# Side-chain chemistry at a minibinder interface with Rhs2d

This site on Pseudomonas Rhs2d posed a mixed chemical problem. Aromatic and aliphatic side chains lay among many acidic groups and a few basic ones, so a binder had to cover greasy surface while accommodating the charges beside it. All structures and binding outcomes here were computed by a prediction model, and none was measured in an experiment.

Target sequence: MSKYYTSQFVWKNIDEKRAVRYLCFFDLSSKKYAVQNAEFFYLPINSQRLLEADVNGIELFIDTSPLERCDWFDDLLEAVEDHDLIF

Starting minibinder, 90 residues: SIYDVNLDSRPQREKALALAKRVVKKFLKEGKITQEELDFLKRLKEGFKKLLKKYPESTGEFEVAEYAVKFLSKVLEKIKEADKKGGVIN

This is the structural model for those sequences.
Amino acid sequence: MSKYYTSQFVWKNIDEKRAVRYLCFFDLSSKKYAVQNAEFFYLPINSQRLLEADVNGIELFIDTSPLERCDWFDDLLEAVEDHDLIF
Amino acid sequence: SIYDVNLDSRPQREKALALAKRVVKKFLKEGKITQEELDFLKRLKEGFKKLLKKYPESTGEFEVAEYAVKFLSKVLEKIKEADKKGGVIN
């Protein structure tokens, strides 16, 4: 039963004015990666949009364990590409 | 039923999309889909289309709904064509 994760963001450009940010977790026990959620950002950026994105990521984490919500992979790129199947 | 989902909150929308992803992965791997799964994908597409009307174009909620509708439309078209060729719905 996993208790601890590290987190990181993975970024992808969509075009000159848009990007997507993936909130990714690494399970310290299983040594596997998952993507929990993606957030979209558009130029021009404002702090309210960033705050909303962070709040959403925190709410998802608290609402449902990443073990239950996410699919887990040996490789971070694999996890991101699997998430892109929907996005 | 696990397919009786709602889209009222961000956590519920994420749960619905995760379930849709699992259904689609099964179909792509096995070439089969149940009527219940197909109906779920159709209802989910219609649900996200309504969210496009609810949220401004400048919001993350709109962008997620737009990608969801595009994805589900492509998948549903692929299922329809596959079913014509060899019956994939059971």

Each candidate was made from the parent sequence, meaning the best design at that point, and compared with it. Changes always refer to the binder, which met the target mainly through helices 1 and 3.

## The contact face of helix 1

Benchmarked against the parent sequence, Arg10Ser/Pro11Tyr/Ala18Gln ranked lower for predicted binding. Binder Arg10 had formed a salt bridge with target Glu39, hydrogen-bonded to the Ala38 backbone and rested on Asn56. Binder Pro11 had lain against target Leu60 and Asp63, while Ala18 had no consistent partner. The candidate could not be placed reliably on the target. Serine probably lacked the reach of arginine, but the effects of the three changes could not be separated.

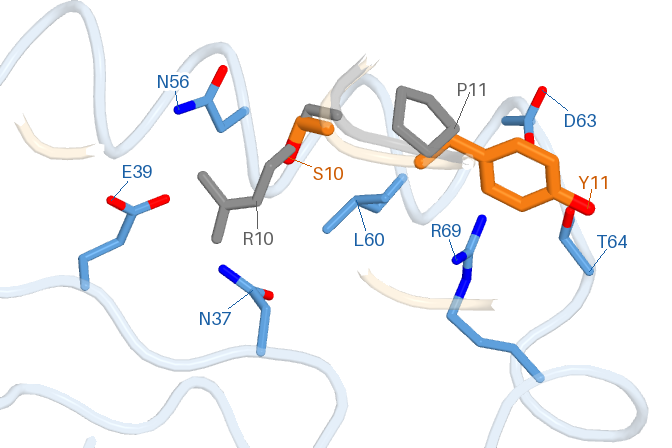
Pro11Tyr and Arg10Ser are overlaid on the earlier design's pose near target Glu39, Asn56, Leu60 and Asp63, with old side chains gray, new ones orange and target residues blue. Throughout, dashed lines are the polar contacts of just the one model drawn; the text follows the consensus of the predictions, so the two can differ.

Leu17Val produced looser predicted binding than the parent sequence. The leucine had touched target Ile86, and no dependable binding geometry emerged with valine. Being shorter and less comfortable in a helix, valine may have failed to span the gap to this hydrophobic patch.

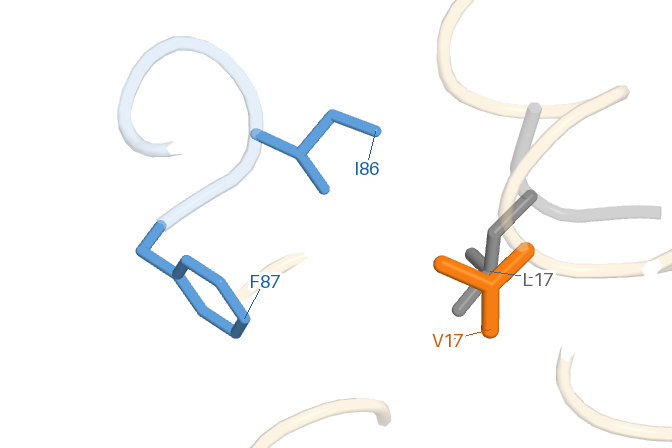
Leu17Val is shown beside target Ile86 and Phe87.

For Pro11Asn, modelled binding was on par with that of the parent sequence. Asparagine stayed against target Asp63 and hydrogen-bonded to Asp63 and Arg69, but gave up proline's contact with Leu60. The polar gains plausibly just offset the hydrophobic loss, and proline was retained.

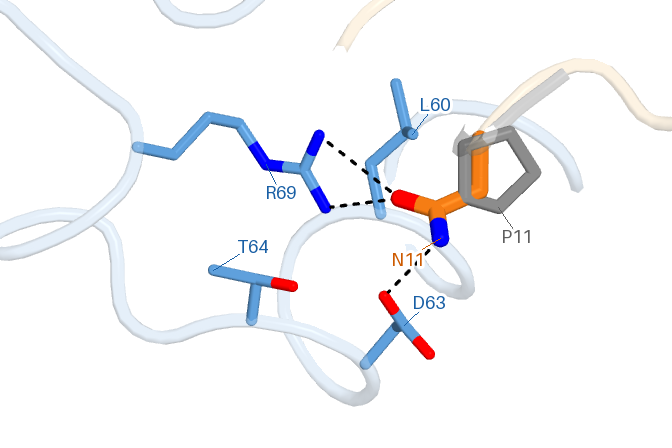
Pro11Asn is shown with target Leu60, Asp63 and Arg69.

## Helix 3 and the target's aromatic patch

Leu17Met/Glu57Met/Glu63Arg ranked below the parent sequence for predicted binding. Binder Glu63, on helix 3, had paired with target Arg18, leaned on Phe40 and Tyr42, and hydrogen-bonded to Tyr42. The binder's loop residue Glu57 had only grazed that tyrosine. The new complex was uncertain. An arginine facing target Arg18 would be expected to repel it, although either methionine could also have contributed.

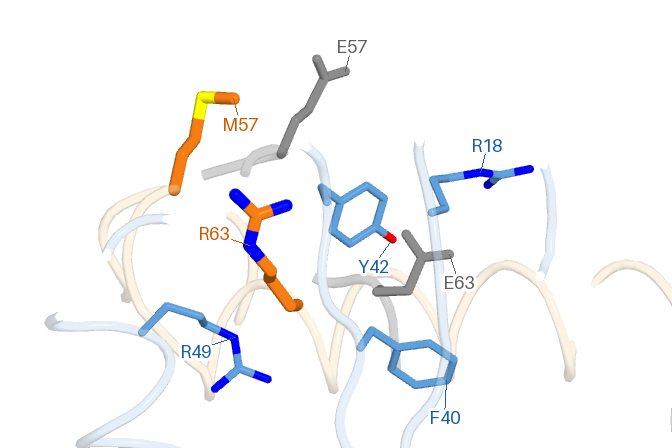
Glu63Arg and Glu57Met are shown near target Arg18, Phe40 and Tyr42.

Tyr67Arg produced tighter predicted binding and was carried forward into the parent sequence. Like tyrosine, arginine lay against target Phe40 and Phe87, but it also brought a positive charge close to target Arg18, so the contacts alone did not explain the gain. Arginine can interact well with aromatic faces, and this, or the target's overall acidity, may have outweighed the local repulsion.

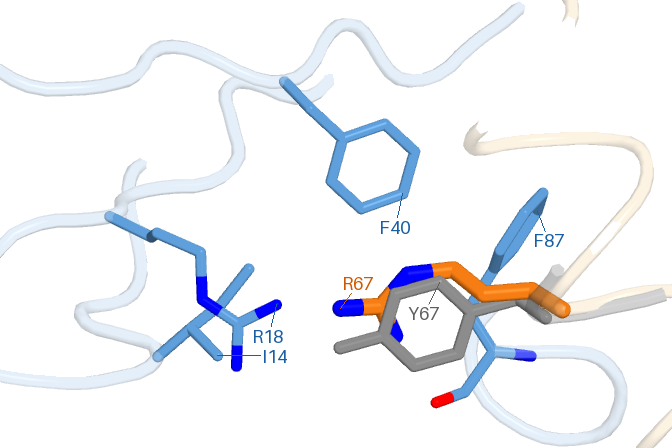
Tyr67Arg is shown among target Ile14, Arg18, Phe40 and Phe87.

With Phe71Ile, computed binding was weaker than that of the parent sequence. Phenylalanine, further along helix 3, had covered target Leu85 and Ile86, whereas isoleucine met Ile86 and Phe87. Hydrophobic character alone was apparently insufficient, and the ring's reach toward Leu85 may have mattered.

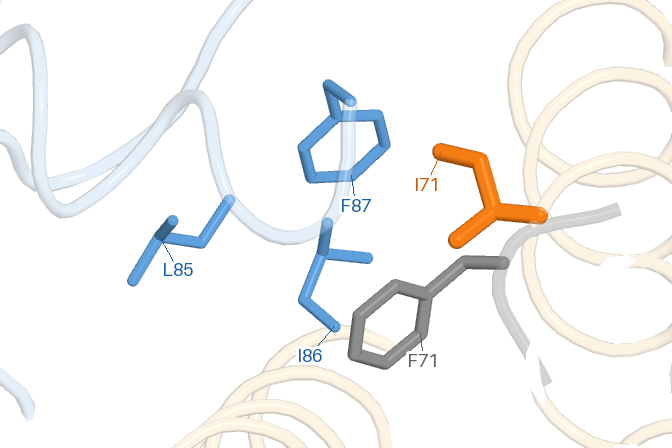
Phe71Ile is shown against target Leu85, Ile86 and Phe87.

## Helix 1 opposite target Asp71 and Asp82

Set against the parent sequence, Lys25Ser ranked lower for predicted binding. Lysine had made a salt bridge with target Asp82 and lain along Leu85. Serine lost the bridge and only brushed Leu85, suggesting that lysine's charge, its length or both were useful.

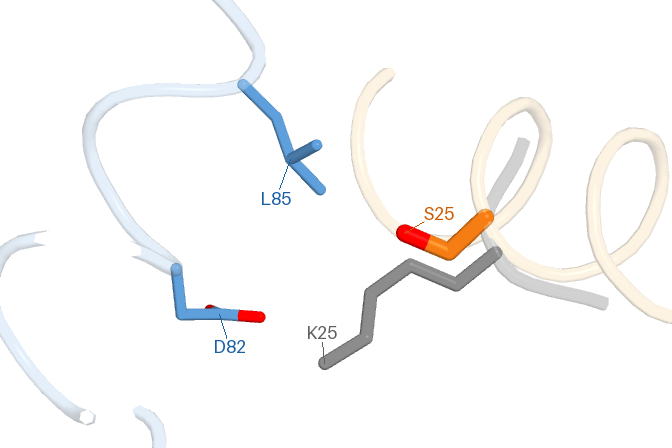
Lys25Ser is shown near target Asp82 and Leu85.

Lys21Glu gave far looser predicted binding than the parent sequence. Binder Lys21 had bridged target Asp71 and Asp82 while touching Ile86. The model found no reliable arrangement with glutamate, most likely because a carboxylate between those aspartates turned attraction into repulsion.

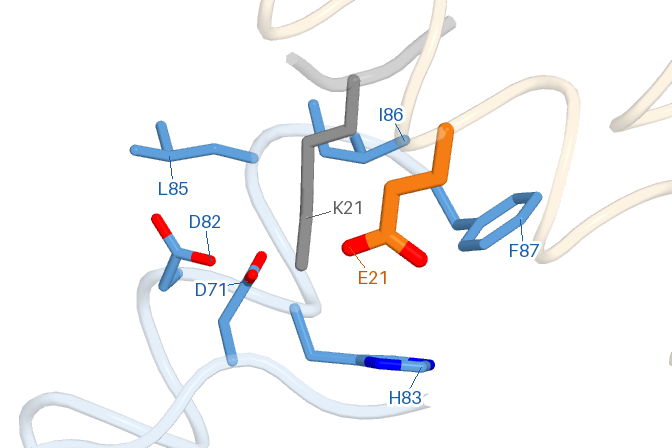
Lys21Glu is shown with target Asp71, Asp82 and Ile86.

For Arg10Val/Lys21Leu/Arg22Tyr, modelled binding was far weaker than that of the parent sequence. All the replaced residues had formed salt bridges: Arg10 with target Glu39, Lys21 with Asp71 and Asp82, and Arg22 with Asp71. The candidate's placement was unresolved. Stripping positive charge from this face was a likely cause, though no single change could be blamed.

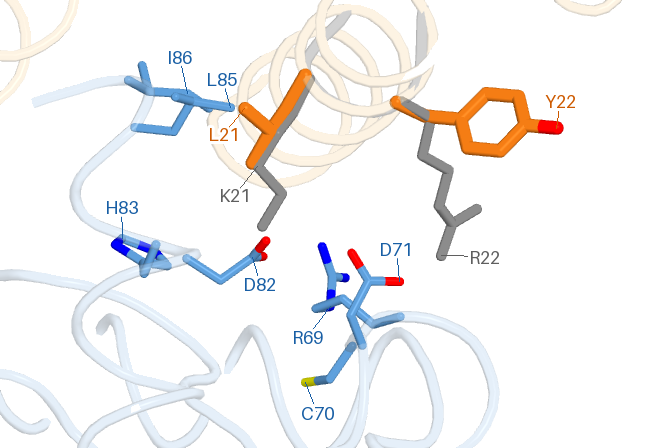
Lys21Leu and Arg22Tyr are overlaid on the earlier design's pose near target Asp71, Asp82 and Ile86.

## Contacts across both helices

Arg10His/Leu17Ile/Arg67Val ranked lower than the parent sequence for computed binding. The changes affected binder Arg10's polar contacts around target Glu39, Leu17's light touch on target Ile86, and Arg67's seat on target Phe40 and Phe87. No trustworthy complex resulted. Shorter side chains at positions 10 and 67 may have left their partners out of reach.

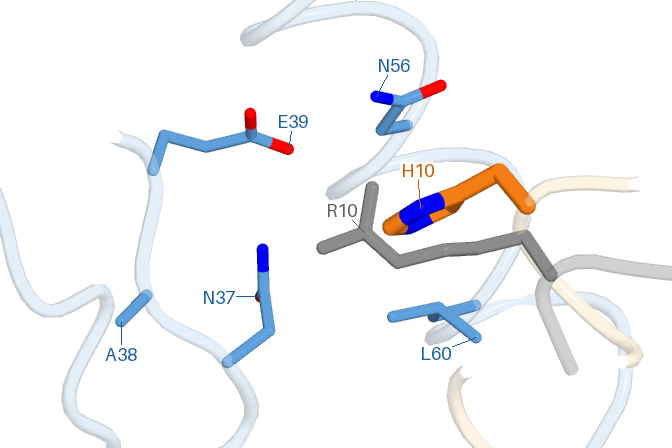
Arg10His is shown near target Ala38, Glu39, Asn56 and Leu60.

Glu63Val loosened predicted binding relative to the parent sequence. Valine still made nonpolar contact with target Phe40 and Tyr42, but lacked the salt bridge to Arg18 and the hydrogen bond to Tyr42. This single change suggested that the carboxylate supplied something that packing could not replace.

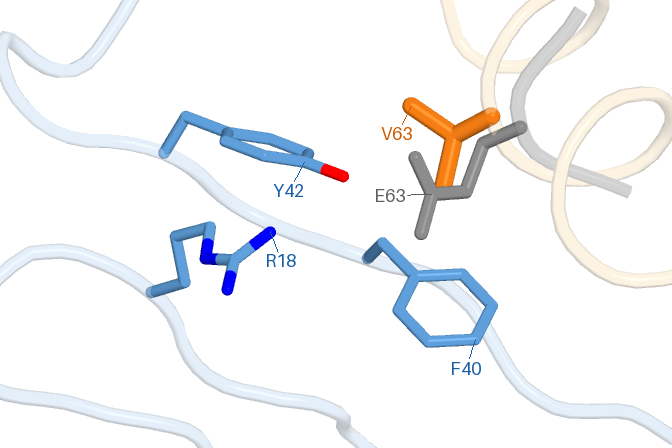
Glu63Val is shown beside target Arg18, Phe40 and Tyr42.

With Arg67Asp, predicted binding was far weaker than that of the parent sequence. Arginine had rested on target Phe40 and Phe87 near Arg18, and the aspartate candidate could not be positioned with confidence. Simple charge pairing with Arg18 would have favored aspartate. Since both tyrosine and arginine fared better, covering the aromatic rings with a large side chain probably mattered more.

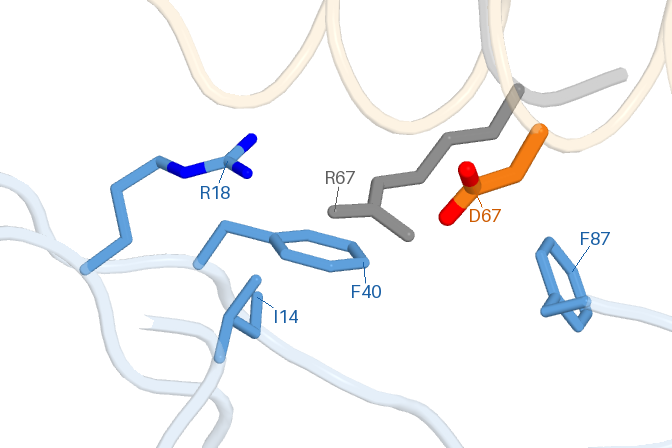
Arg67Asp is shown among target Ile14, Arg18, Phe40 and Phe87.

Benchmarked against the parent sequence, Glu14Tyr/Leu17Ser/Glu63Leu ranked lower for modelled binding. Binder Glu14 had touched target Leu60, and binder Leu17 had skimmed target Ile86. The new contacts were uncertain. Leucine at position 63, like valine, could not have kept the polar links to target Arg18 and Tyr42, which may explain part of the decline.

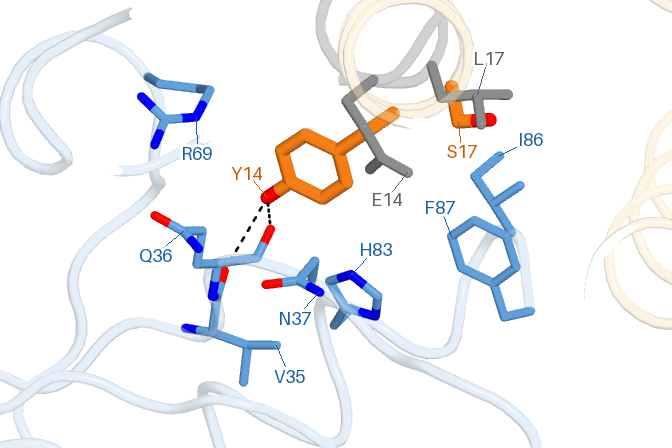
Glu14Tyr and Leu17Ser are shown near target Gln36, Asn37, Arg69 and Ile86.

Arg22Gln/Glu63Leu/Phe71Leu produced far looser predicted binding than the parent sequence. It removed the charged partners of target Asp71 and Arg18, along with the ring that had covered Leu85 and Ile86. No convincing complex was obtained, perhaps because several separate parts of the interface were weakened together.

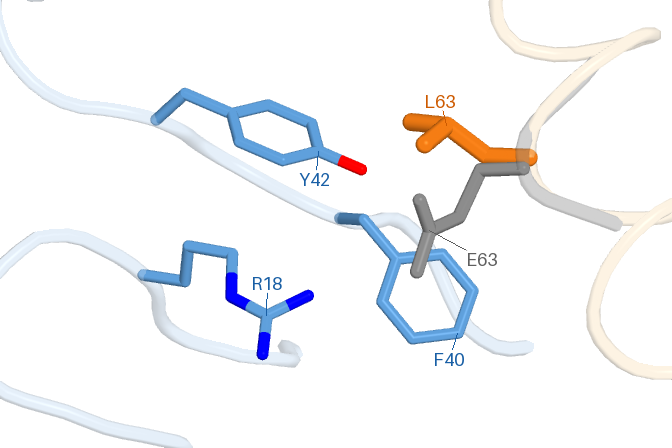
Glu63Leu is overlaid on the earlier design's pose beside target Arg18, Phe40 and Tyr42.

## The loop and the start of helix 3

For Ser58Glu, computed binding was stronger than that of the parent sequence, and the change was kept. Serine in this binder loop had no persistent target contact, whereas glutamate reached target Tyr42. The longer side chain seemed to extend the edge of the interface.

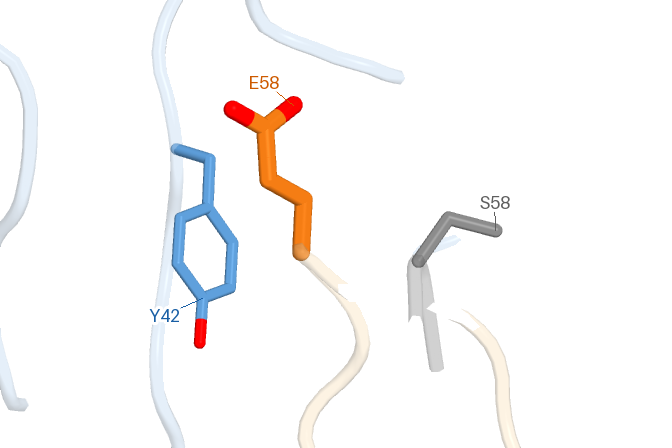
Ser58Glu is shown next to target Tyr42.

Gly60Asn ranked far higher than the parent sequence for predicted binding and was also carried forward. Glycine on helix 3 had made only glancing contact with target Phe40, Tyr42 and Arg49. Asparagine fitted against Glu39 and Arg49 and hydrogen-bonded to them and to the Phe40 backbone. An amide can both donate and accept hydrogen bonds, which probably suited this spot of mixed charge. Elsewhere, binder Glu58 gained a salt bridge with target Lys17, while binder Glu61 came near target Glu52, a potentially repulsive pairing.

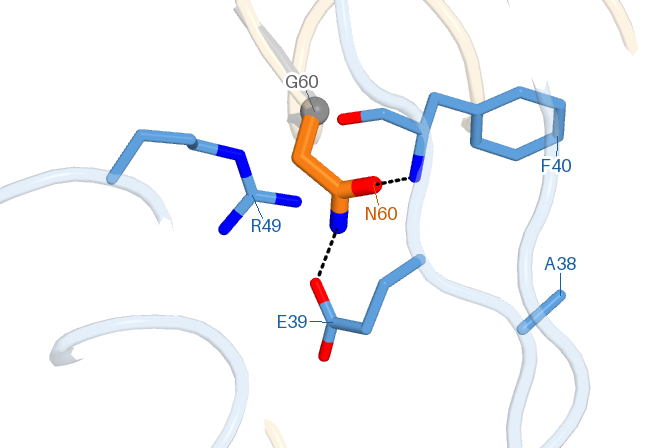
Gly60Asn is shown with target Glu39, Phe40 and Arg49.

## Around target Glu39 and Leu60

Arg10Tyr/Lys15Arg/Val64Lys gave tighter predicted binding and became the parent sequence. Binder Tyr10 replaced arginine's salt bridge and backbone bond with hydrogen bonds to target Asn37 and Glu39, and lay across Glu39, Asn56 and Leu60. Binder Lys64 kept valine's contacts with target Phe40 and Phe87 and bonded to the Ala38 backbone, formerly a partner of Arg10. Position 15 still only grazed target Arg69.

Further along helix 1, binder Arg22 gained hydrogen bonds to the backbone of target Glu68 and Cys70, and binder Lys21 lost contact with target Leu85. Combining packing with hydrogen bonding may have helped, but no individual change could be credited.

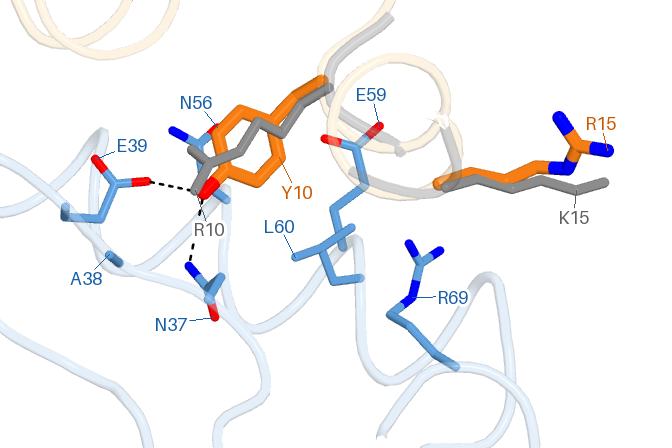
Arg10Tyr and Lys15Arg are shown near target Asn37, Glu39, Asn56, Leu60 and Arg69.

With Glu14Val, modelled binding was weaker than that of the parent sequence. Both side chains touched target Leu60, so the local contact did not explain the result. However, binder Tyr10 lost its hydrogen bond and packing with target Glu39, which instead paired with binder Lys64, and binder Arg22 lost its bond to the target Glu68 backbone. Valine may have shifted how helix 1 sat on the target.

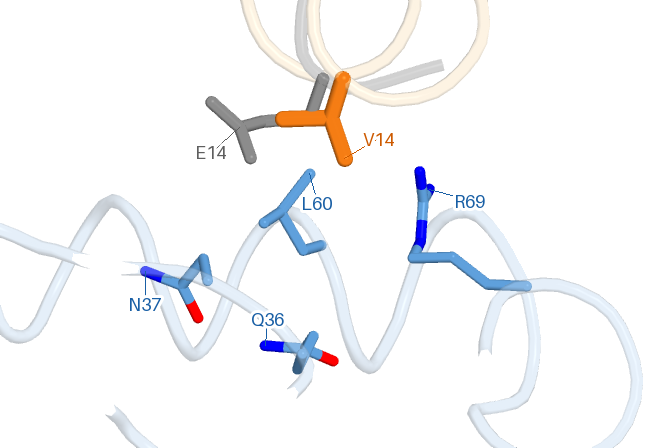
Glu14Val is shown near target Gln36, Asn37, Leu60 and Arg69.

## The interface as a whole

The best design overall carried Arg10Tyr/Lys15Arg/Ser58Glu/Gly60Asn/Val64Lys/Tyr67Arg. It ranked far above the start for predicted binding, and its interface was modelled with confidence.

Final sequence: SIYDVNLDSYPQRERALALAKRVVKKFLKEGKITQEELDFLKRLKEGFKKLLKKYPEETNEFEKAERAVKFLSKVLEKIKEADKKGGVIN

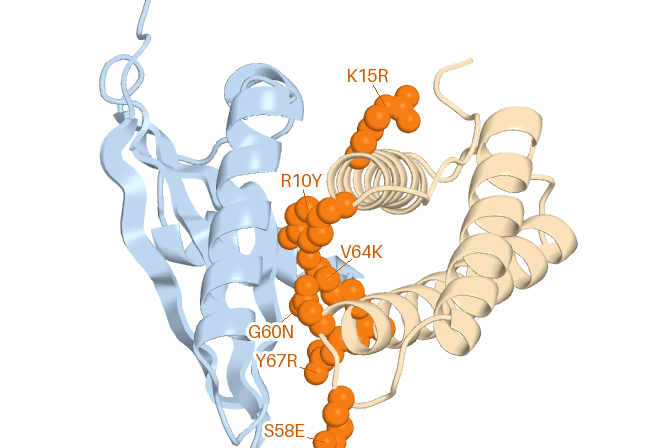
The whole final complex is shown with the target pale blue, the binder pale orange and the side chains that differ from the start as orange spheres.

On helix 1, the predictions favored long, positive side chains at positions 21 and 25, facing the target's Asp71 and Asp82 patch. Binder Arg22 belonged to the same network, although it was never changed alone. Leucine was preferred to valine at position 17, against target Ile86, and glutamate to valine at position 14. Position 11 accepted proline or asparagine, and position 10 accommodated arginine or, alongside other changes, tyrosine, both able to reach target Glu39.

On helix 3 and the preceding loop, the predictions favored Glu58 near target Lys17 and Tyr42, Asn60 for hydrogen bonding around target Glu39, and Glu63 opposite target Arg18. Long, basic side chains at positions 64 and 67 covered target Phe40 and Phe87 while bonding to the target backbone, with firmer evidence for position 67. Binder Phe71 covered target Leu85 and Ile86.

The predictions argued most clearly against acidic residues at binder positions 21 and 67. They also disfavored trading a salt bridge for a short neutral side chain at 25 or 63, and shrinking the hydrophobic side chains at 17 or 71.